# Reading the interface of a minibinder for a CopG family regulator

The starting design is a 92-residue minibinder that rests its first two helices against a CopG family transcriptional regulator from Enterobacterales.

Target sequence: MSTKTGHTETTSIRNNRIIRRAIIPQKYHHAAKLMAKSLNIPVGEIYDEAVESFLIAPSLDLNDYIRVGRKNNPPKVSFWLDVRVSNKAQTLAELLGITEHEVLLTAIIAYAKKHKFDRVRI

Starting binder sequence: MKKELYDDVEDQDADLVEAYQQELEKEYGEKAEEIVRNVFQELRKAFVKRKKEGLDFTLKEFVEATADEVFSKFDNPKLKEIFYRVFEKFIQ

Co-folded model of the target and the binder:
Amino acid sequence: MSTKTGHTETTSIRNNRIIRRAIIPQKYHHAAKLMAKSLNIPVGEIYDEAVESFLIAPSLDLNDYIRVGRKNNPPKVSFWLDVRVSNKAQTLAELLGITEHEVLLTAIIAYAKKHKFDRVRI
Amino acid sequence: MKKELYDDVEDQDADLVEAYQQELEKEYGEKAEEIVRNVFQELRKAFVKRKKEGLDFTLKEFVEATADEVFSKFDNPKLKEIFYRVFEKFIQ
Repeated sequence: MSTKTGHTETTSIRNNRIIRRAIIPQKYHHAAKLMAKSLNIPVGEIYDEAVESFLIAPSLDLNDYIRVGRKNNPPKVSFWLDVRVSNKAQTLAELLGITEHEVLLTAIIAYAKKHKFDRVRI
Repeated sequence: MKKELYDDVEDQDADLVEAYQQELEKEYGEKAEEIVRNVFQELRKAFVKRKKEGLDFTLKEFVEATADEVFSKFDNPKLKEIFYRVFEKFIQ
């Protein structure tokens, strides 16, 4: 049976996902798609892992978070995120006085750097 | 055809969301994000249902089979008009 409290599951198709948007660099998003394809999962599950792994021990220092201005941002990427992961990120965002976007972006960029997405040929 | 359970149609769907969002912003500004979320939540329900029924389809087949019914739930015909304009360009 699939997970009862987290996400990860034998079936990648779930109706408990919500669209989220973040200013993820296109090169990183393309690398995430390649990783997802090699694992036979949707890219949203890569981002689930990125955010969940960050939320295990998140920094409480606001200087560790990537801040997003209100205008003139780079293009956004849309992805289907597990709603429970999104809710946890939103809760942390509210605690820190920043946006969910900033939490998601920080987590995804940290994940991309850990997995060396800047070295993937597109 | 022997398609994998985790094909890239779901990822194409997410990319279509962003294309639609950008076009809708021209007409609806800041309201576009909520409109797109509501439209694509309905499309996602249809997507998940068809996948659970064991159906195998492309993004084009999915949109052609389901979009008219989904947009019938929204009392604004411009939403569908803009969607199809974006979709046609998207799948070129």

Binder helix 1 runs past the target's P42 and V43 to the strands carrying R21 and S78. Helix 2 lies along the target's I13 to R21, and both helices reach the target's W80. All structures and effects on binding here are computed rather than measured, and may be mistaken.

## 1. D15Y

What follows when tyrosine replaces this helix 1 aspartate? With D15Y, predicted binding is greatly reduced. Binder D15 forms a salt bridge with target K33, which a neutral ring cannot supply. Losing that pairing is a plausible cause, although the variant cannot be placed reliably on the target. The starting design remains the parent sequence.

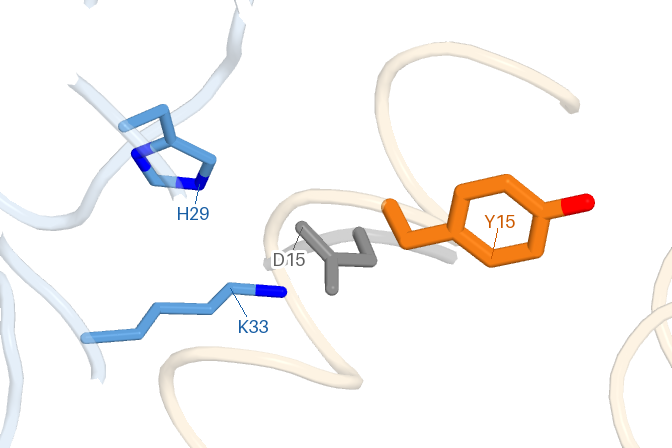
D15Y overlaid on the earlier pose near target H29 and K33, with the old side chain gray, the new one orange and target residues blue. Here and below, any dashes link polar atoms that lie close in one sampled model; the text counts only contacts that most of the models share.

## 2. R44Q

Can glutamine stand in for arginine on helix 2? R44Q sharply reduces predicted binding and is dropped. Binder R44 lies against target R17 and W80 and hydrogen bonds to the backbone of target R14. Glutamine would remove the like-charge pairing with R17, but may offer too little packing surface. No dependable pose emerges to check this.

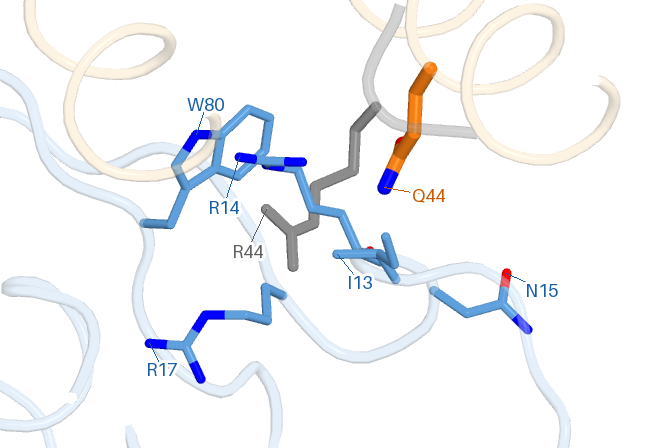
R44Q beside target I13, R14, N15, R17 and W80.

## 3. D7A

How does the design respond to alanine at position 7? Predicted binding is greatly improved by D7A. The helix 1 aspartate has no consistent partner, whereas alanine settles against target I41 and P42. A methyl group probably suits this nonpolar patch better than a charge does. Binder D8 also gains a salt bridge to target K37. This variant becomes the parent sequence.

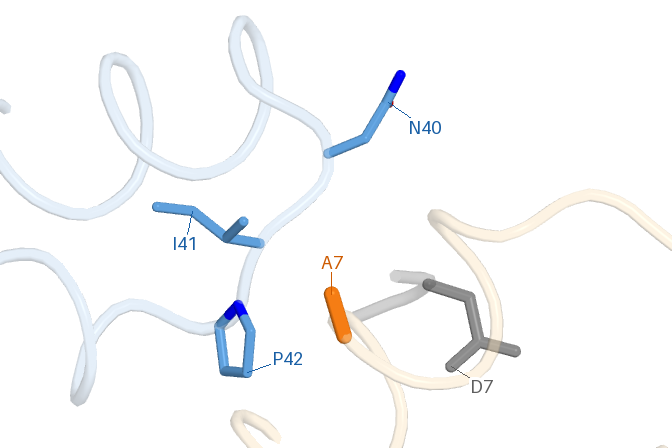
D7A next to target N40, I41 and P42.

## 4. K51V

What does exchanging lysine for valine do on helix 2? K51V improves predicted binding and is carried forward. In the parent sequence, the lysine hydrogen bonds to target N15. Valine instead meets target I13, as binder Y6 now does too. Covering that hydrophobic side chain may be worth more than a hydrogen bond from a flexible lysine.

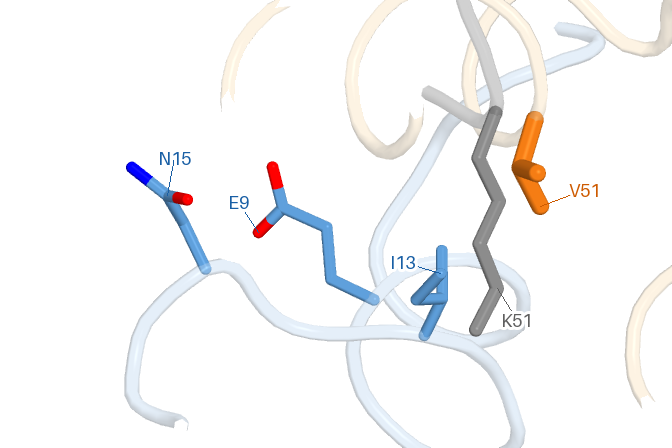
K51V with target E9, I13 and N15.

## 5. D13L

Which fares better at position 13, aspartate or leucine? Predicted binding is improved with D13L, which joins the parent sequence. The helix 1 aspartate hydrogen bonds to target W80, while leucine only grazes it, so direct packing hardly explains the gain. Removing a charge beside the ring may help, as may a new backbone hydrogen bond between binder E10 and target W80.

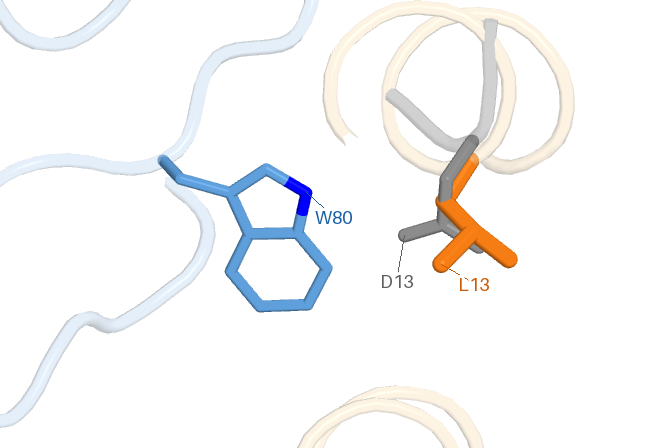
D13L alongside target W80.

## 6. E18I

How does isoleucine compare with this helix 1 glutamate? E18I reduces predicted binding, so glutamate stays. Isoleucine still touches target R21, V77 and S78, but gives up the salt bridge to R21 and the hydrogen bond to S78. These strands appear to favor a partner that can make those polar interactions.

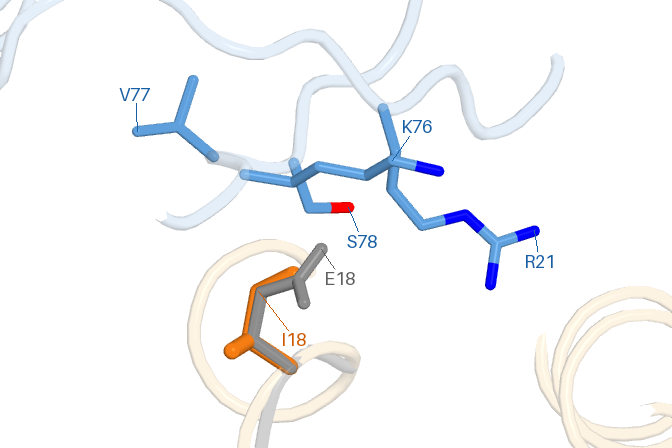
E18I among target R21, K76, V77 and S78.

## 7. R44Y

What if position 44 carries an aromatic ring? R44Y leaves predicted binding essentially unchanged, and the parent sequence keeps arginine. Tyrosine lacks arginine's hydrogen bond to the target backbone, here at S12, but preserves the packing against target R17 and W80. Together with round 2, this suggests that a large contact surface matters more here than charge.

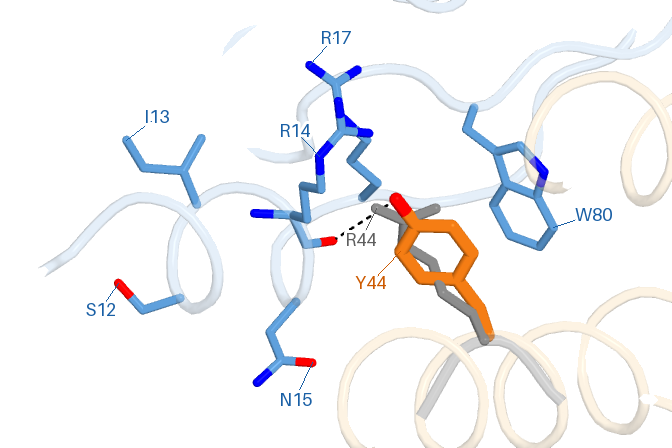
R44Y near target S12 to N15, R17 and W80.

## 8. Q41W

What is the effect of tryptophan at position 41? Predicted binding is reduced, and Q41W is set aside. The helix 2 glutamine hydrogen bonds to the backbone of target R17. Tryptophan trades that bond for contact with target N15 and I18, and the added surface apparently fails to compensate.

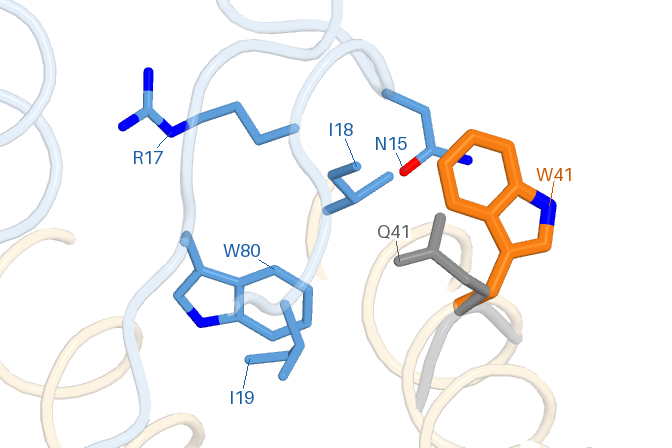
Q41W with target N15, R17, I18, I19 and W80.

## 9. R37K

Does it matter which basic residue occupies binder position 37? Predicted binding is about the same with R37K, which is not adopted. The helix 2 arginine sits near the like charge of target R20, and lysine finds no lasting contact. Neither seems to contribute much.

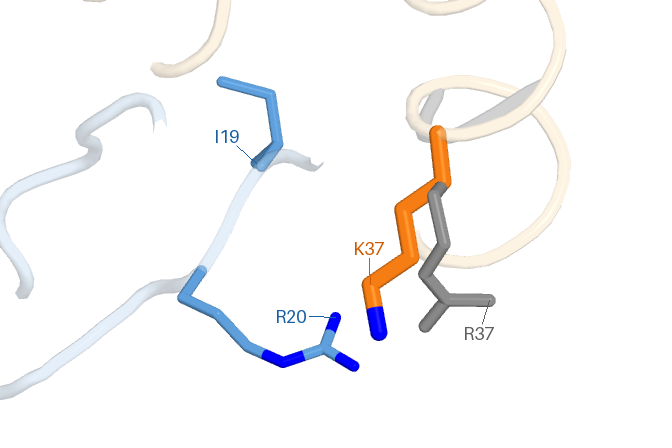
R37K opposite target I19 and R20.

## 10. E18D

What happens when the acid at position 18 is shortened? E18D makes no appreciable difference to predicted binding, and the parent sequence stands. Aspartate retains the salt bridge with target R21 and the hydrogen bond to target S78, and also bonds to the S78 backbone. Read with round 6, this points to the carboxylate as the useful feature, at either length.

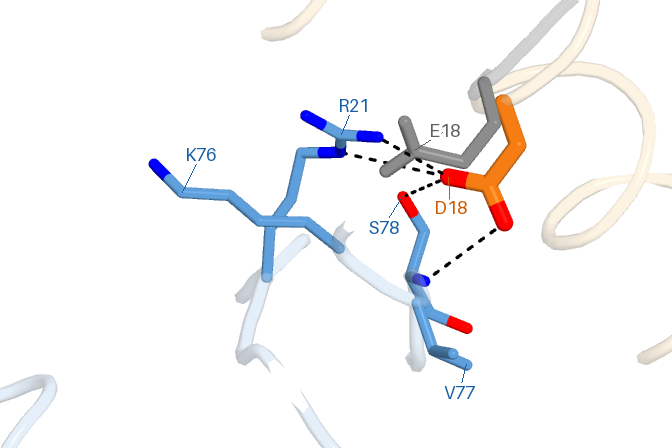
E18D beside target R21, K76, V77 and S78.

## 11. K3T

How does threonine fare near the start of helix 1? K3T brings a large reduction in predicted binding and is discarded. The lysine rests on target T10, whereas threonine has no stable contact. The binder shifts, losing hydrogen bonds to target S12 and packing on target I13. Threonine's branched side chain may unsettle the helix, but the contacts alone do not explain so large an effect.

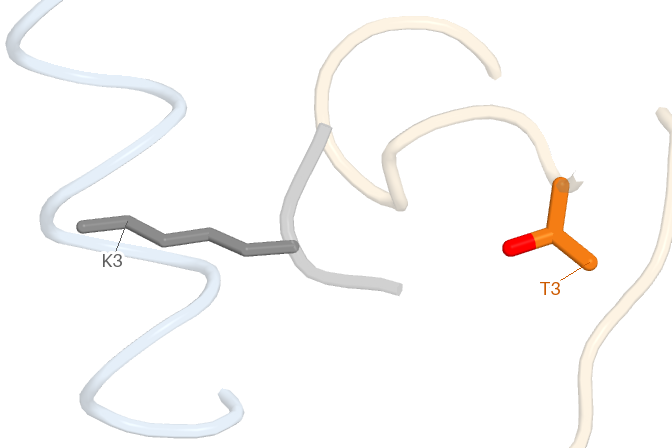
K3T with the old binder overlaid on the new pose and no target residue near enough to draw.

## 12. F40W

What comes of enlarging the ring at position 40? F40W reduces predicted binding, so phenylalanine is retained. Both helix 2 residues contact target W80, and tryptophan also reaches target I18 and I19. Meanwhile, binder K3, E10 and V17 lose contacts with target T10, S12 and S78, respectively. The extra bulk may disturb the seating of helix 1.

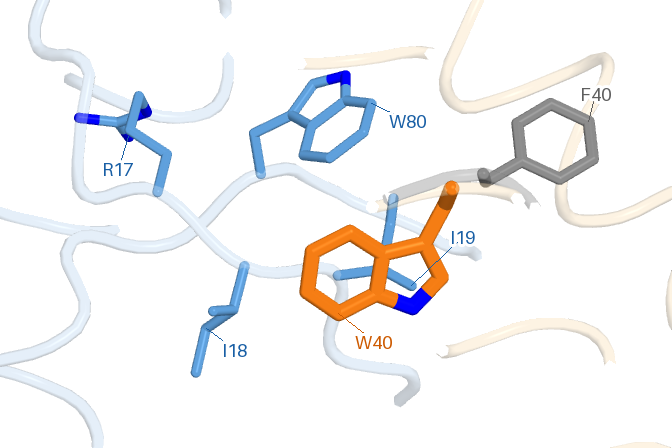
F40W among target R17, I18, I19 and W80.

## 13. A7V

How does valine compare with alanine at position 7? Predicted binding is strongly reduced by A7V, and alanine stays. The binder adopts a different pose, with valine against target K33, K37 and V43 instead of I41 and P42. The original spot probably has room for only a very small nonpolar group.

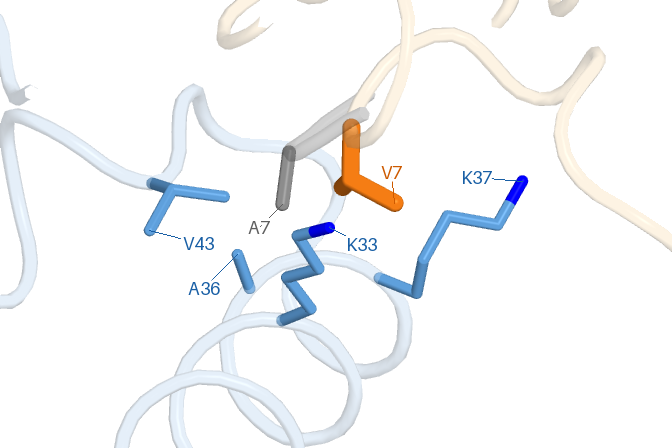
A7V near target K33, A36, K37 and V43, with the old binder overlaid on the new pose.

## 14. L13F

What does phenylalanine do at position 13? With L13F, predicted binding is reduced, and the substitution is not kept. The ring makes fuller contact with target W80 than leucine does, but W80 loses its backbone hydrogen bond with binder E10 and its packing with binder F40. Phenylalanine may be crowding out more useful partners.

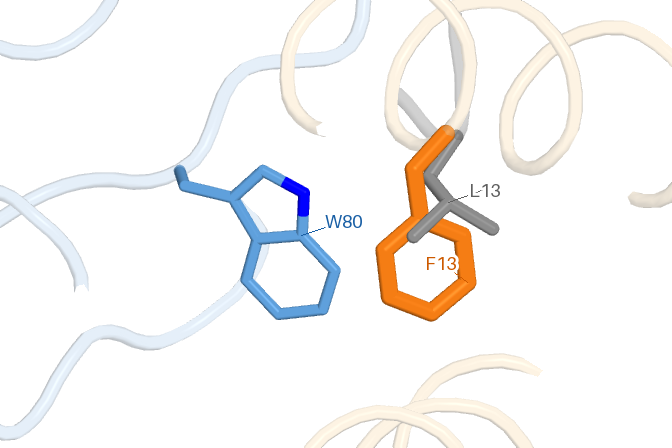
L13F next to target W80.

## 15. K3N

Can asparagine take the place of lysine at position 3? K3N leaves predicted binding roughly level, and the parent sequence stays as it is. Unlike threonine, asparagine maintains the contact with target T10. A positive charge therefore seems unnecessary here.

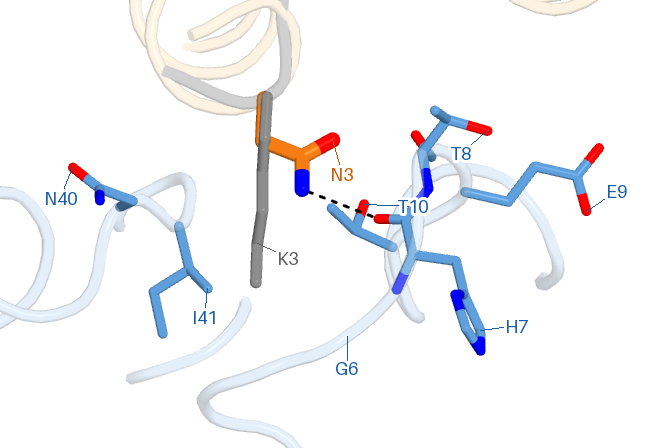
K3N with target G6 to T10, N40 and I41.

## 16. D8N

What results from neutralizing the aspartate at position 8? Predicted binding is effectively unchanged by D8N, which is not carried forward. In the current parent sequence, this helix 1 aspartate only brushes target K37, and asparagine has no regular partner. There is apparently little to lose.

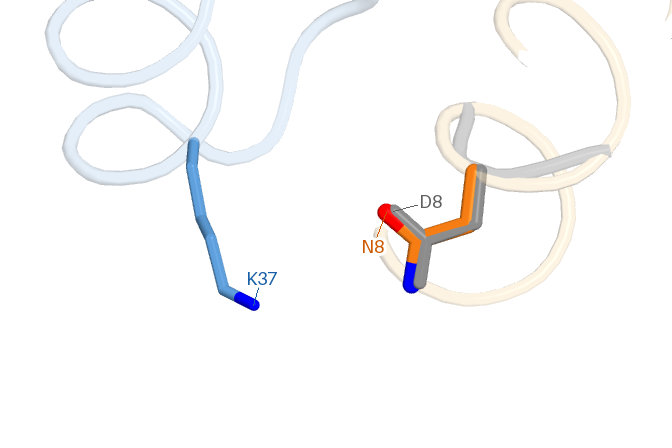
D8N near target K37.

## What this target wants from a binder

The best design overall is D7A/D13L/K51V, with a confidently modelled interface and predicted binding greatly improved over the start.

Final binder sequence: MKKELYADVEDQLADLVEAYQQELEKEYGEKAEEIVRNVFQELRKAFVKRVKEGLDFTLKEFVEATADEVFSKFDNPKLKEIFYRVFEKFIQ

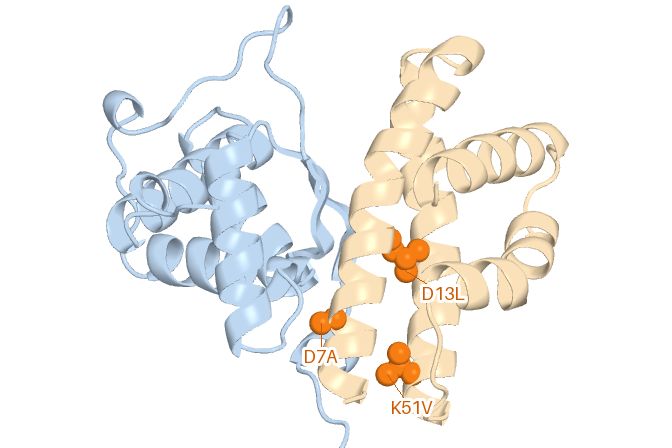
The final complex, with the target pale blue, the binder pale orange and the side chains that differ from the start as orange spheres.

On binder helix 1, the predictions favor alanine at position 7 against target I41 and P42, aspartate at 15 facing target K33, and either acid at 18 for target R21 and S78. Leucine is preferred at 13, beside target W80, and lysine or asparagine serves at 3, against target T10. Binder E10 and D11 also contact the target around P42, though neither is varied.

On helix 2, they favor phenylalanine at 40 and arginine or tyrosine at 44 to cover target W80, glutamine at 41 for the backbone of target R17, and valine at 51 against target I13. Binder positions 8 and 37 tolerate the conservative substitutions tried.

The predictions argue against aspartate at 7 or 13, threonine at 3, glutamine at 44, and trading the polar partners at 15, 18 or 41 for hydrophobic bulk. They also disfavor enlarging the preferred residues at 7, 13 and 40, where new local contacts come with losses elsewhere in the interface.